# Substitutions in a minibinder against a putative gamma-glutamylcyclotransferase

Target, a putative gamma-glutamylcyclotransferase from Brassicaceae: MTSSDQSPSHDVFVYGSFQEPAVVNLILECAPVMVSAQLHGYHLYRLKGRLHPCISPSDNGLINGKILTGLTDSQLESLDMIEGTEYVRKTVEVVLTDTLEKKQVETIVWANKDDPNMYGEWDFEV

Starting binder, 67 residues: MLETLKEVFDILSAKGYDEDEEFRDLYKRAEVLADMDNGGNLSEEEEEEIDEEARELLMMLMKYLPY

Backbone model:
Amino acid sequence: MTSSDQSPSHDVFVYGSFQEPAVVNLILECAPVMVSAQLHGYHLYRLKGRLHPCISPSDNGLINGKILTGLTDSQLESLDMIEGTEYVRKTVEVVLTDTLEKKQVETIVWANKDDPNMYGEWDFEV
Amino acid sequence: MLETLKEVFDILSAKGYDEDEEFRDLYKRAEVLADMDNGGNLSEEEEEEIDEEARELLMMLMKYLPY
């Protein structure tokens, strides 16, 4: 068996600037279906010296974000190149806001859970 | 690509990213490129120079974009 068409499509939970369709289009050159969702058990942190956020486990945390659905392997690889090694990819369970359905999706989590540069609460709305 | 790049700068600026001096400098560079491209009478060399600068701006913008 040599077919590569059996690779699963990827659903990815985003919580920062990738919630904007224009950002997704600029980076991935596509307009994926985007679904509002919540991730429990994580907190959305600010990072000292950075404008972008990160997330890390936090007992009563709740993050509102979106799922980018149906990404190809190539598109996921493009996202990984942007994130570098400061994040690790993890499978998490999110709750879809409209249906309350639970779904396993991928996201990125700050690699150093004890990073002193994580602080406060990030808010895309300022 | 240039049109979408400018749109992203507009969006991020509206969200407060223009507090950062480096971001403001990149945004000004993107505005200049968009103005140059609007004429439609650029030489092939001028178009190539705009494309190279736009790619450079995209690379510099990426640090603001993780998820």
């Amino acid at each position: 068996m040599t077919s590569s068409d059996q690779s699963p499509s990827h659903d990815v939970f985003v919580y920062g600037s990738f919630q904007e369709p224009a950002v997704v289009n600029l980076i991935l050159e596509c307009a994926p279906v985007m679904v509002s969702a919540q991730l429990h058990g994580y907190h959305l942190y600010r990072l000292k010296g950075r404008l972008h956020p990160c997330i890390s486990p936090s007992d009563n945390g709740l993050i509102n974000g979106k799922i980018l659905t149906g990404l190809t392997d190539s598109q996921l690889e493009s996202l990984d190149m942007i994130e570098g090694t400061e994040y690790v990819r993890k499978t998490v369970e999110v709750v879809l806001t409209d249906t309350l359905e639970k779904k396993q999706v991928e996201t990125i989590v700050w690699a150093n859970k004890d990073d002193p540069n994580m602080y406060g609460e990030w808010d895309f709305e300022v | 690509m240039l049109e979408t790049l400018k749109e992203v700068f507009d969006i991020l600026s509206a969200k407060g990213y223009d507090e950062d001096e480096e971001f403001r400098d990149l945004y000004k560079r993107a505005e200049v490129l968009a103005d140059m491209d609007n004429g439609g009478n650029l030489s092939e060399e001028e178009e190539e120079e705009i494309d190279e600068e736009a790619r450079e701006l995209l690379m510099m913008l990426m640090k603001y974009l993780p998820y």

In the starting model, binder helices 1 and 3 lay against a hydrophobic patch formed by target Ala22, Val23, Leu26 and Ile27. Binder Tyr17, Asp20 and Tyr64 gathered around target Leu51. The binder's tail reached into a pocket lined by target Val12, Val14, Tyr15, Leu79, Glu83 and Ile108.

All structures and outcomes were computed predictions, with nothing measured at the bench. Each variant was made from and compared with the incumbent, the best design up to that point. Residues belong to the binder unless marked as the target's.

## 1. Met60→Arg

Met60, on helix 3, had no lasting contact with the target. Changing it to arginine left predicted affinity about level, and the starting design remained the incumbent. Arg60 found no partner either, which probably explained why the charge was tolerated.

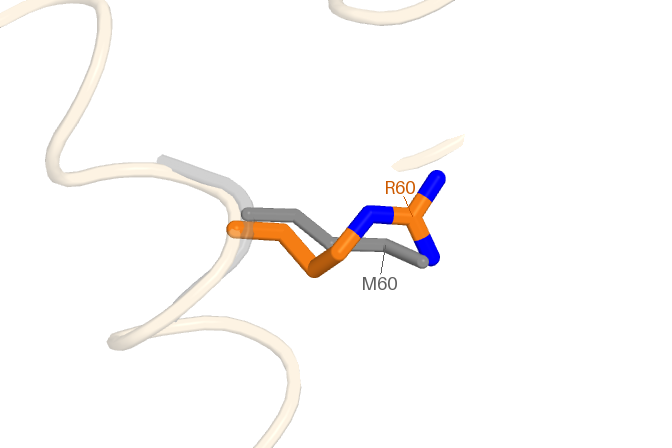
Met60→Arg, with the old side chain gray and the new one orange; target residues, blue in close-ups, were too distant to draw. Each close-up shows one of several predicted models, with close polar atoms joined by dashes; some don't hold up in repeat predictions, and the text doesn't count them.

## 2. Tyr67→Asp

The terminal Tyr67 filled the pocket, touching target Val12, Val14, Tyr15, Leu79, Glu83, Thr107 and Ile108, while its backbone hydrogen-bonded to that of target Tyr15 and Gly16. With aspartate, predicted affinity fell sharply, and the variant was dropped. The binder could no longer be placed reliably. A carboxylate was probably costly to bury among hydrophobic side chains and beside target Glu83.

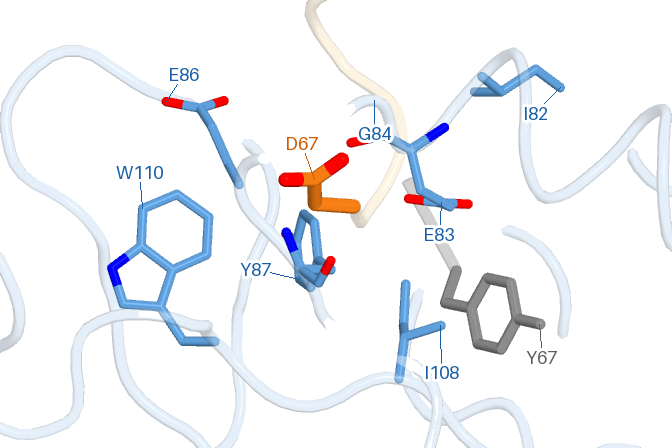
Tyr67→Asp laid onto the earlier pose, near target Glu83, Tyr87 and Ile108.

## 3. Gly39→Ala, Glu56→Lys, Met62→Phe, Tyr67→Val

Gly39 in helix 2 and Glu56 in helix 3 lay outside the interface, Met62 touched target Ile27, and Tyr67 occupied the pocket. Together the substitutions were predicted to strengthen binding, and this variant became the incumbent.

Phe62 spanned target Ile27 and Ile82. Val67 kept the backbone bonds and met target Tyr15, Pro53, Tyr87 and Ile108, while Pro66 gained contact with target Glu83. The phenyl ring may have improved hydrophobic packing, and alanine may have steadied helix 2, but no substitution could be credited alone.

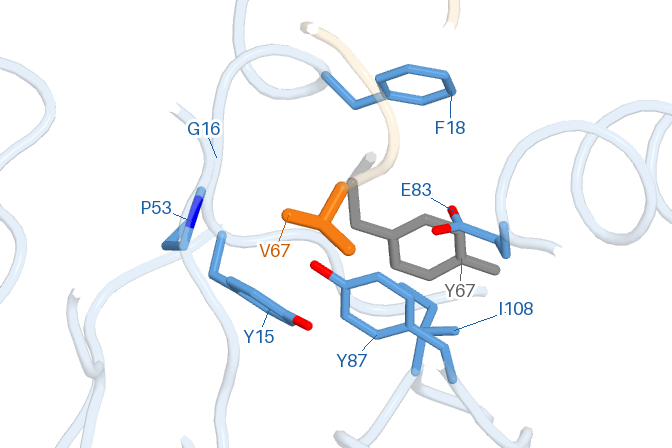
Tyr67→Val among target Tyr15, Gly16, Pro53, Tyr87 and Ile108.

## 4. Thr4→Ile

Thr4, early in helix 1, rested against target Leu26. Isoleucine was predicted to weaken binding greatly and was not kept. No dependable arrangement of the complex emerged, so contacts could not explain the loss. The larger side chain may have crowded a close-fitting spot.

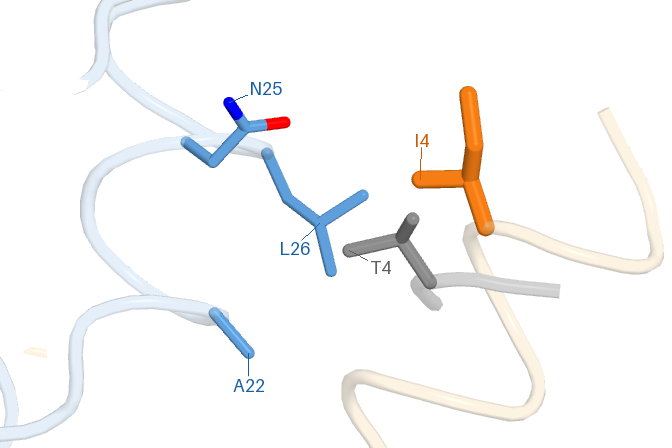
Thr4→Ile beside target Ala22, Asn25 and Leu26.

## 5. Leu5→Ala

The neighbouring Leu5 also leaned on target Leu26. Predicted affinity fell when it was shortened to alanine, and leucine stayed. Ala5 hardly reached target Leu26, and Met1 lost its own contact with that residue. Leucine's length seemed to help cover this end of the hydrophobic patch.

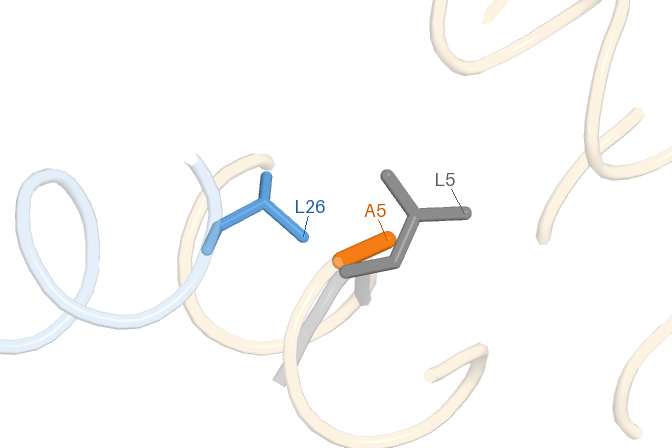
Leu5→Ala opposite target Leu26.

## 6. Pro66→Ser

Pro66, in the tail, sat against target His52, Glu83 and Tyr87. Predicted affinity rose with serine, making this variant the incumbent.

Ser66 still touched target His52 and formed backbone hydrogen bonds with target Ser17 and Phe18. Val67 exchanged target Pro53 and Tyr87 for target Val14 and Glu83, hydrogen-bonding to the latter through its backbone. Proline lacks an amide hydrogen and restricts the chain, so serine probably let the tail pair more fully with the target loop.

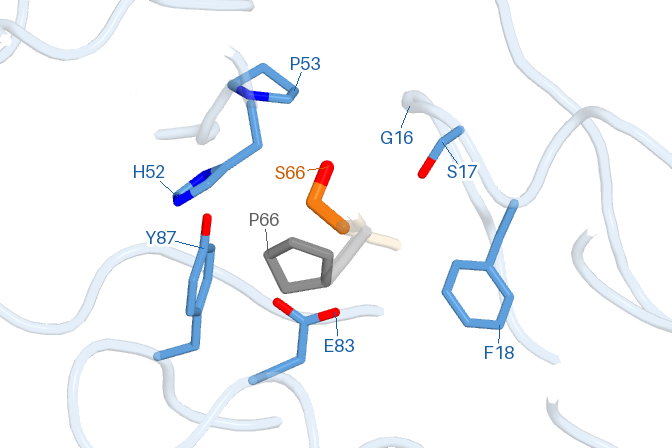
Pro66→Ser with target Ser17, Phe18, His52, Glu83 and Tyr87.

## 7. Val67→Tyr

Val67 contacted target Val14, Tyr15, Glu83 and Ile108. Restoring tyrosine made little difference to predicted affinity, so the incumbent kept valine.

Tyr67 preserved the backbone bonds to target Tyr15 and Gly16, reached target Val12, Phe18 and Thr107, and hydrogen-bonded to target Asp80. However, Phe62 and Leu65 both came away from target Ile27. Fuller occupation of the pocket may have been offset by poorer packing next to it.

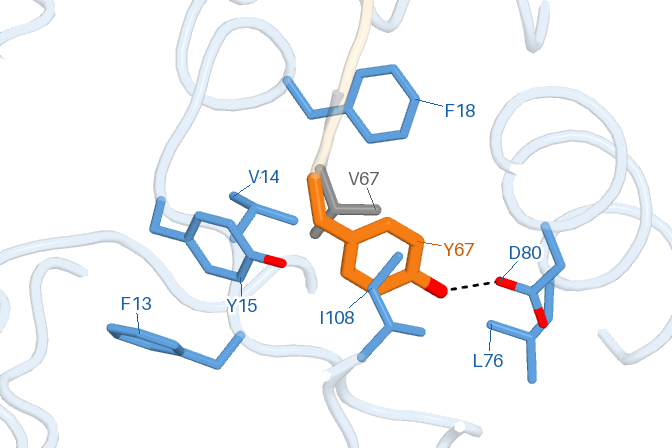
Val67→Tyr among target Val14, Tyr15, Phe18, Asp80 and Ile108.

## 8. Ala39→Gly, Lys56→Glu, Ser66→Pro, Val67→Tyr

Ala39 and Lys56 had no regular target partners, whereas Ser66 and Val67 paired with the backbone from target Tyr15 to Phe18. Reverting all four left Phe62 as the only change from the start. Predicted affinity fell steeply, and the incumbent stood.

Pro66 touched target His52 and Tyr87 but lacked serine's backbone bonds, although Tyr67 refilled the pocket and bonded to target Phe18 as well. Since tyrosine alone had been neutral, proline was the likeliest cause, with possible contributions from positions 39 and 56.

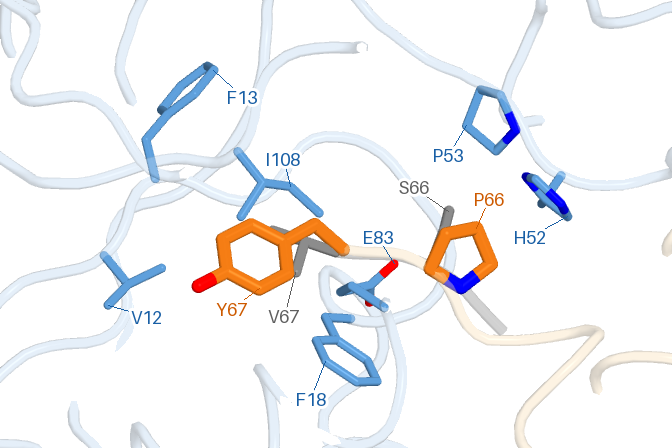
Val67→Tyr and Ser66→Pro near target Val12, Phe18, His52, Glu83 and Ile108.

## 9. Tyr64→Val

Tyr64, at the end of helix 3, lay against target Leu51. Valine brought a large fall in predicted affinity and was discarded. Val64 still touched target Leu51, but Glu19 lost that contact, Met1 left target Leu26, and Ser66 lost its backbone bond to target Phe18. A β-branched residue, less suited to a helix, may have shifted the tail and the binder's overall seating.

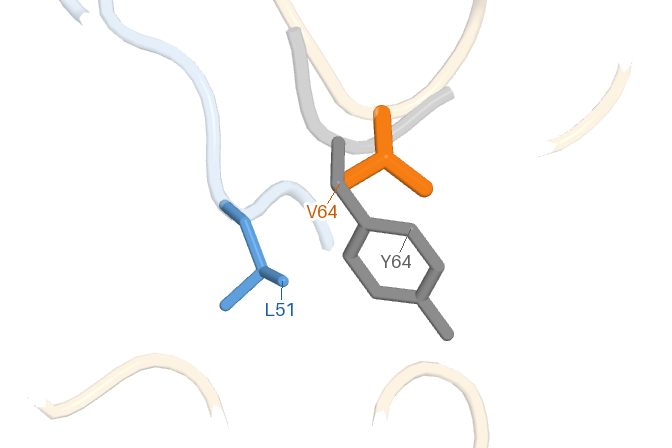
Tyr64→Val next to target Leu51.

## 10. Glu7→Leu, Val8→Leu, Tyr17→Val, Leu58→Met

Glu7 touched target Ala22, and Val8 nestled among target Ala22, Val23 and Leu26. Tyr17 met target Leu51, and Leu58 met target Leu26. The combination was predicted to weaken binding severely and was set aside. It gave no trustworthy binding geometry. Crowding at position 8 was plausible, but could not be separated from the other changes.

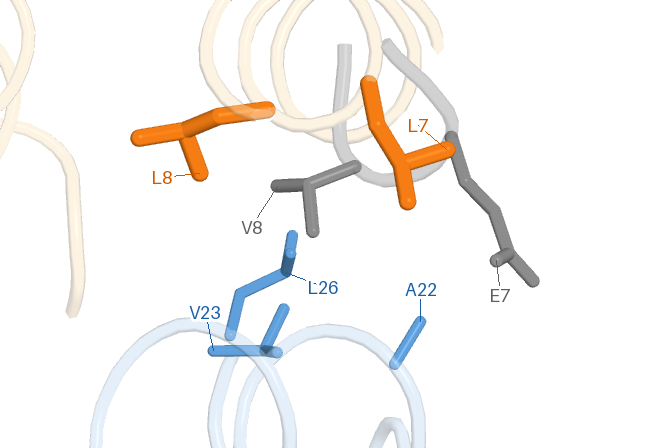
Val8→Leu and Glu7→Leu facing target Ala22, Val23 and Leu26.

## 11. Leu12→Phe, Lys15→Tyr, Gly16→Arg, Phe62→Ile

Leu12 grazed target Ser17 and Phe124, and Gly16 just reached target Val126. Lys15 lay on target Phe124 and formed a salt bridge with target Glu125, while Phe62 spanned target Ile27 and Ile82. Predicted affinity fell, leaving the incumbent in place.

Phe12 gained packing with target Ser17 and Val23, and Tyr15 hydrogen-bonded to target Glu20. However, the salt bridge disappeared, Arg16 approached the like-charged target Arg46, and Ile62 only brushed target Ile82. These costs apparently outweighed the gains, though their individual shares were unknown.

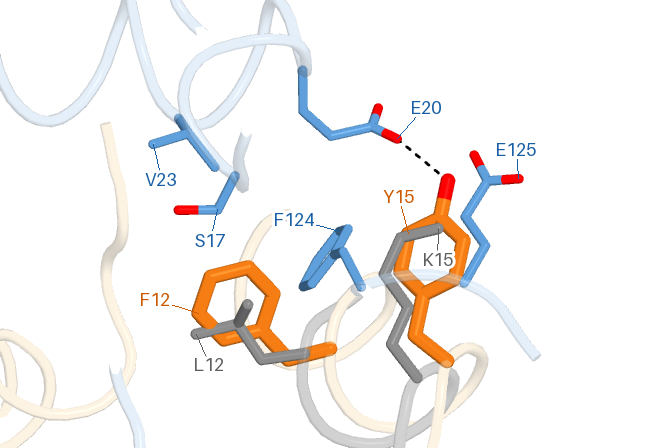
Lys15→Tyr and Leu12→Phe with target Ser17, Glu20, Val23, Phe124 and Glu125.

## 12. Met1→His, Gly16→Leu, Lys63→Ser, Ser66→Val

Met1 touched target Leu26, Gly16 and Lys63 skimmed target Val126 and His52 respectively, and Ser66 bonded to target Ser17 and Phe18. Much weaker binding was predicted, and none of the substitutions was retained. The binder's placement was too uncertain to read contacts from. Valine may have distorted the tail's backbone pairing, although it was never tested alone.

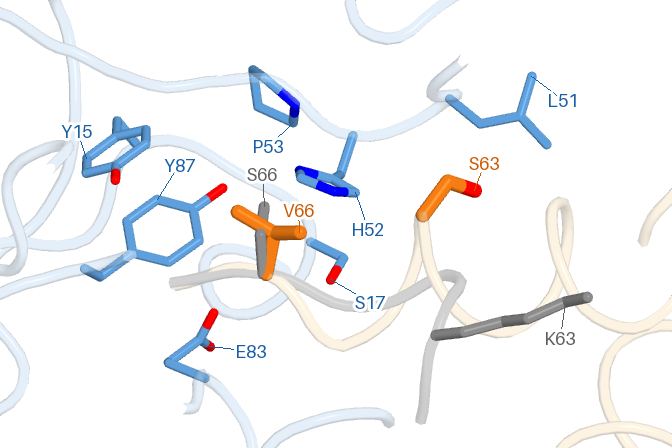
Ser66→Val and Lys63→Ser near target Ser17, Leu51, His52 and Glu83.

## 13. Glu7→Leu, Leu12→Ile, Asp20→Asn, Lys63→Arg

Glu7 rested on target Ala22 and Asp20 on target Leu51. Leu12 had marginal contact with target Ser17 and Phe124, as did Lys63 with target His52. Predicted affinity fell far below that of the incumbent, which was kept. The modelled complex was again unreliable. Glu7→Leu had also appeared in variant 10, making it a suspect, but neither variant isolated it.

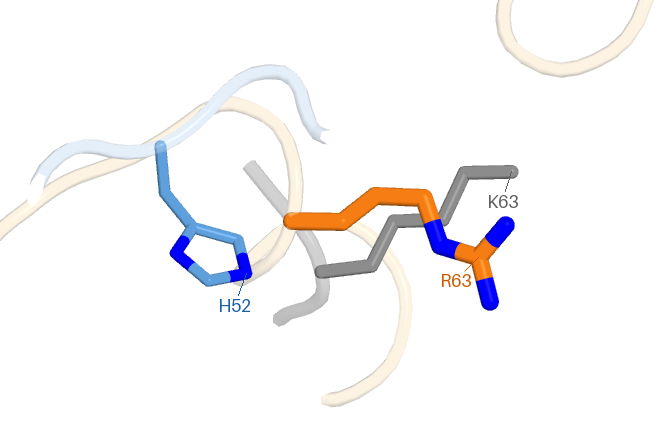
Lys63→Arg beside target His52.

## 14. Asp20→Ser, Phe62→Met, Tyr64→Gly, Leu65→Ala

Asp20 and Tyr64 flanked target Leu51, Phe62 touched target Ile27 and Ile82, and Leu65 covered target Val23 and Ile27. This set was predicted to weaken binding greatly and was not carried forward.

The interface rearranged. Met62 met target Phe18 and Ile27, Gly64 hydrogen-bonded to target Ile82 and Tyr87, and Ala65 moved to target His52. Tyr17 and Glu19 left target Leu51, Ser20 scarcely reached it, and Ser66 lost its pairing with the backbone of target Ser17. Removing large side chains probably cost the packing that had positioned helix 3 and the tail.

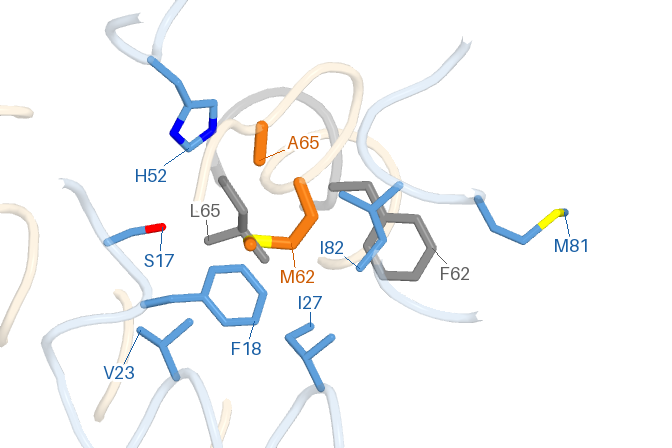
Leu65→Ala and Phe62→Met among target Phe18, Val23, Ile27, His52 and Ile82.

## 15. Glu19→Lys

Glu19, in the loop after helix 1, touched target Leu51. Reversing its charge left predicted affinity essentially unchanged, and glutamate was retained. Lys19 made only glancing contact with target Leu51, suggesting that neither the packing nor the charge here mattered much.

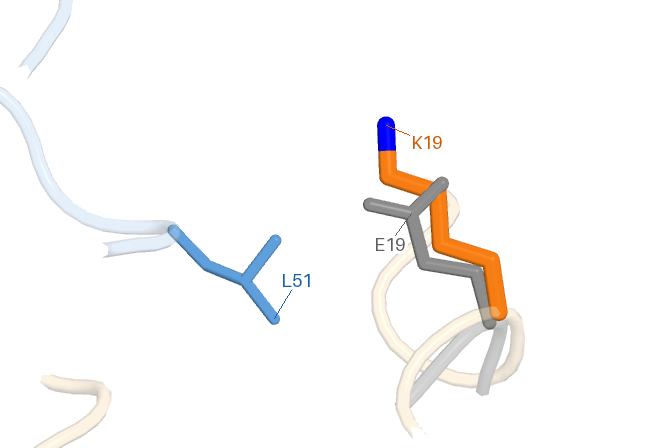
Glu19→Lys near target Leu51.

## 16. Val8→Arg

Val8 sat in the hydrophobic patch between target Ala22, Val23 and Leu26. Predicted affinity fell heavily with arginine, so valine stayed. The variant had no well-defined position on the target. A long, charged side chain probably could neither fit there nor remain solvated.

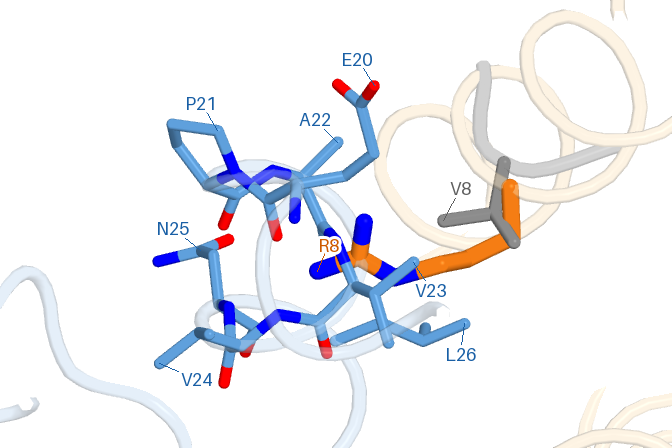
Val8→Arg laid onto the earlier pose, against target Ala22, Val23 and Leu26.

## 17. Phe62→Met, Tyr64→Phe, Ser66→Lys, Val67→Tyr

Phe62 contacted target Ile27 and Ile82, Tyr64 met target Leu51, and Ser66 and Val67 paired with the target loop at the pocket. The substitutions were predicted to weaken binding, and the incumbent held.

Met62 and Phe64 kept the same partners, and Tyr67 filled the pocket. Lys66 gained a salt bridge with target Glu83 and a hydrogen bond to the backbone of target Ile82, but lacked the backbone bond to target Phe18. That loss, or the missing ring at position 62, may have outweighed the additions.

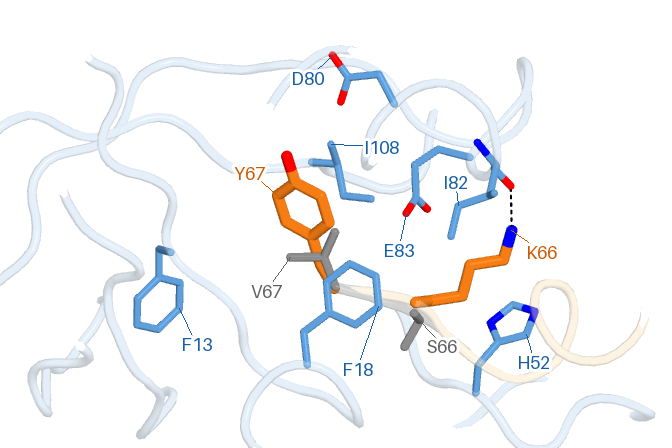
Val67→Tyr and Ser66→Lys with target Phe18, His52, Ile82, Glu83 and Ile108.

## Final design

The best design overall was variant 6: MLETLKEVFDILSAKGYDEDEEFRDLYKRAEVLADMDNAGNLSEEEEEEIDEEARKLLMMLFKYLSV

It carried Gly39→Ala, Glu56→Lys, Met62→Phe, Pro66→Ser and Tyr67→Val. Its predicted affinity was far above the starting design's, and its interface was modelled with confidence.

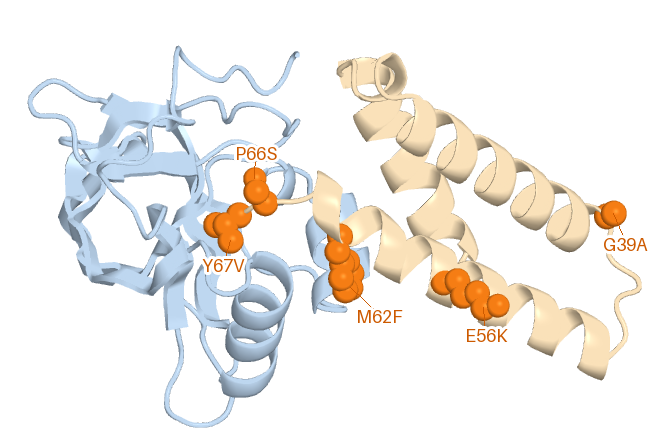
The final complex, with the target pale blue, the binder pale orange and the side chains changed from the start shown as orange spheres.

## What the target wanted from a binder

The predictions favored a tail whose backbone paired with the loop from target Tyr15 to Phe18. Serine in place of proline at position 66 was the only gain traced to a single substitution. At position 67, valine and tyrosine suited the pocket about equally, whereas aspartate was strongly disfavored.

Against target Ala22, Val23 and Leu26, the predictions favored compact side chains at Thr4 and Val8 and a longer hydrophobic one at Leu5. The best design also covered target Ile27 with Phe62 and Leu65, and formed a salt bridge from Lys15 to target Glu125, though these binder positions were changed only in groups. Beside target Leu51, the aromatic Tyr64 was much preferred to valine. Positions 19 and 60 tolerated a positive charge.

The changes to avoid were charge in the hydrophobic patch or deep in the pocket, extra bulk at position 4, smaller side chains at positions 5 and 64, and proline at position 66. New contacts did not reliably raise predicted affinity when they came at the expense of the existing packing or the tail's backbone bonds.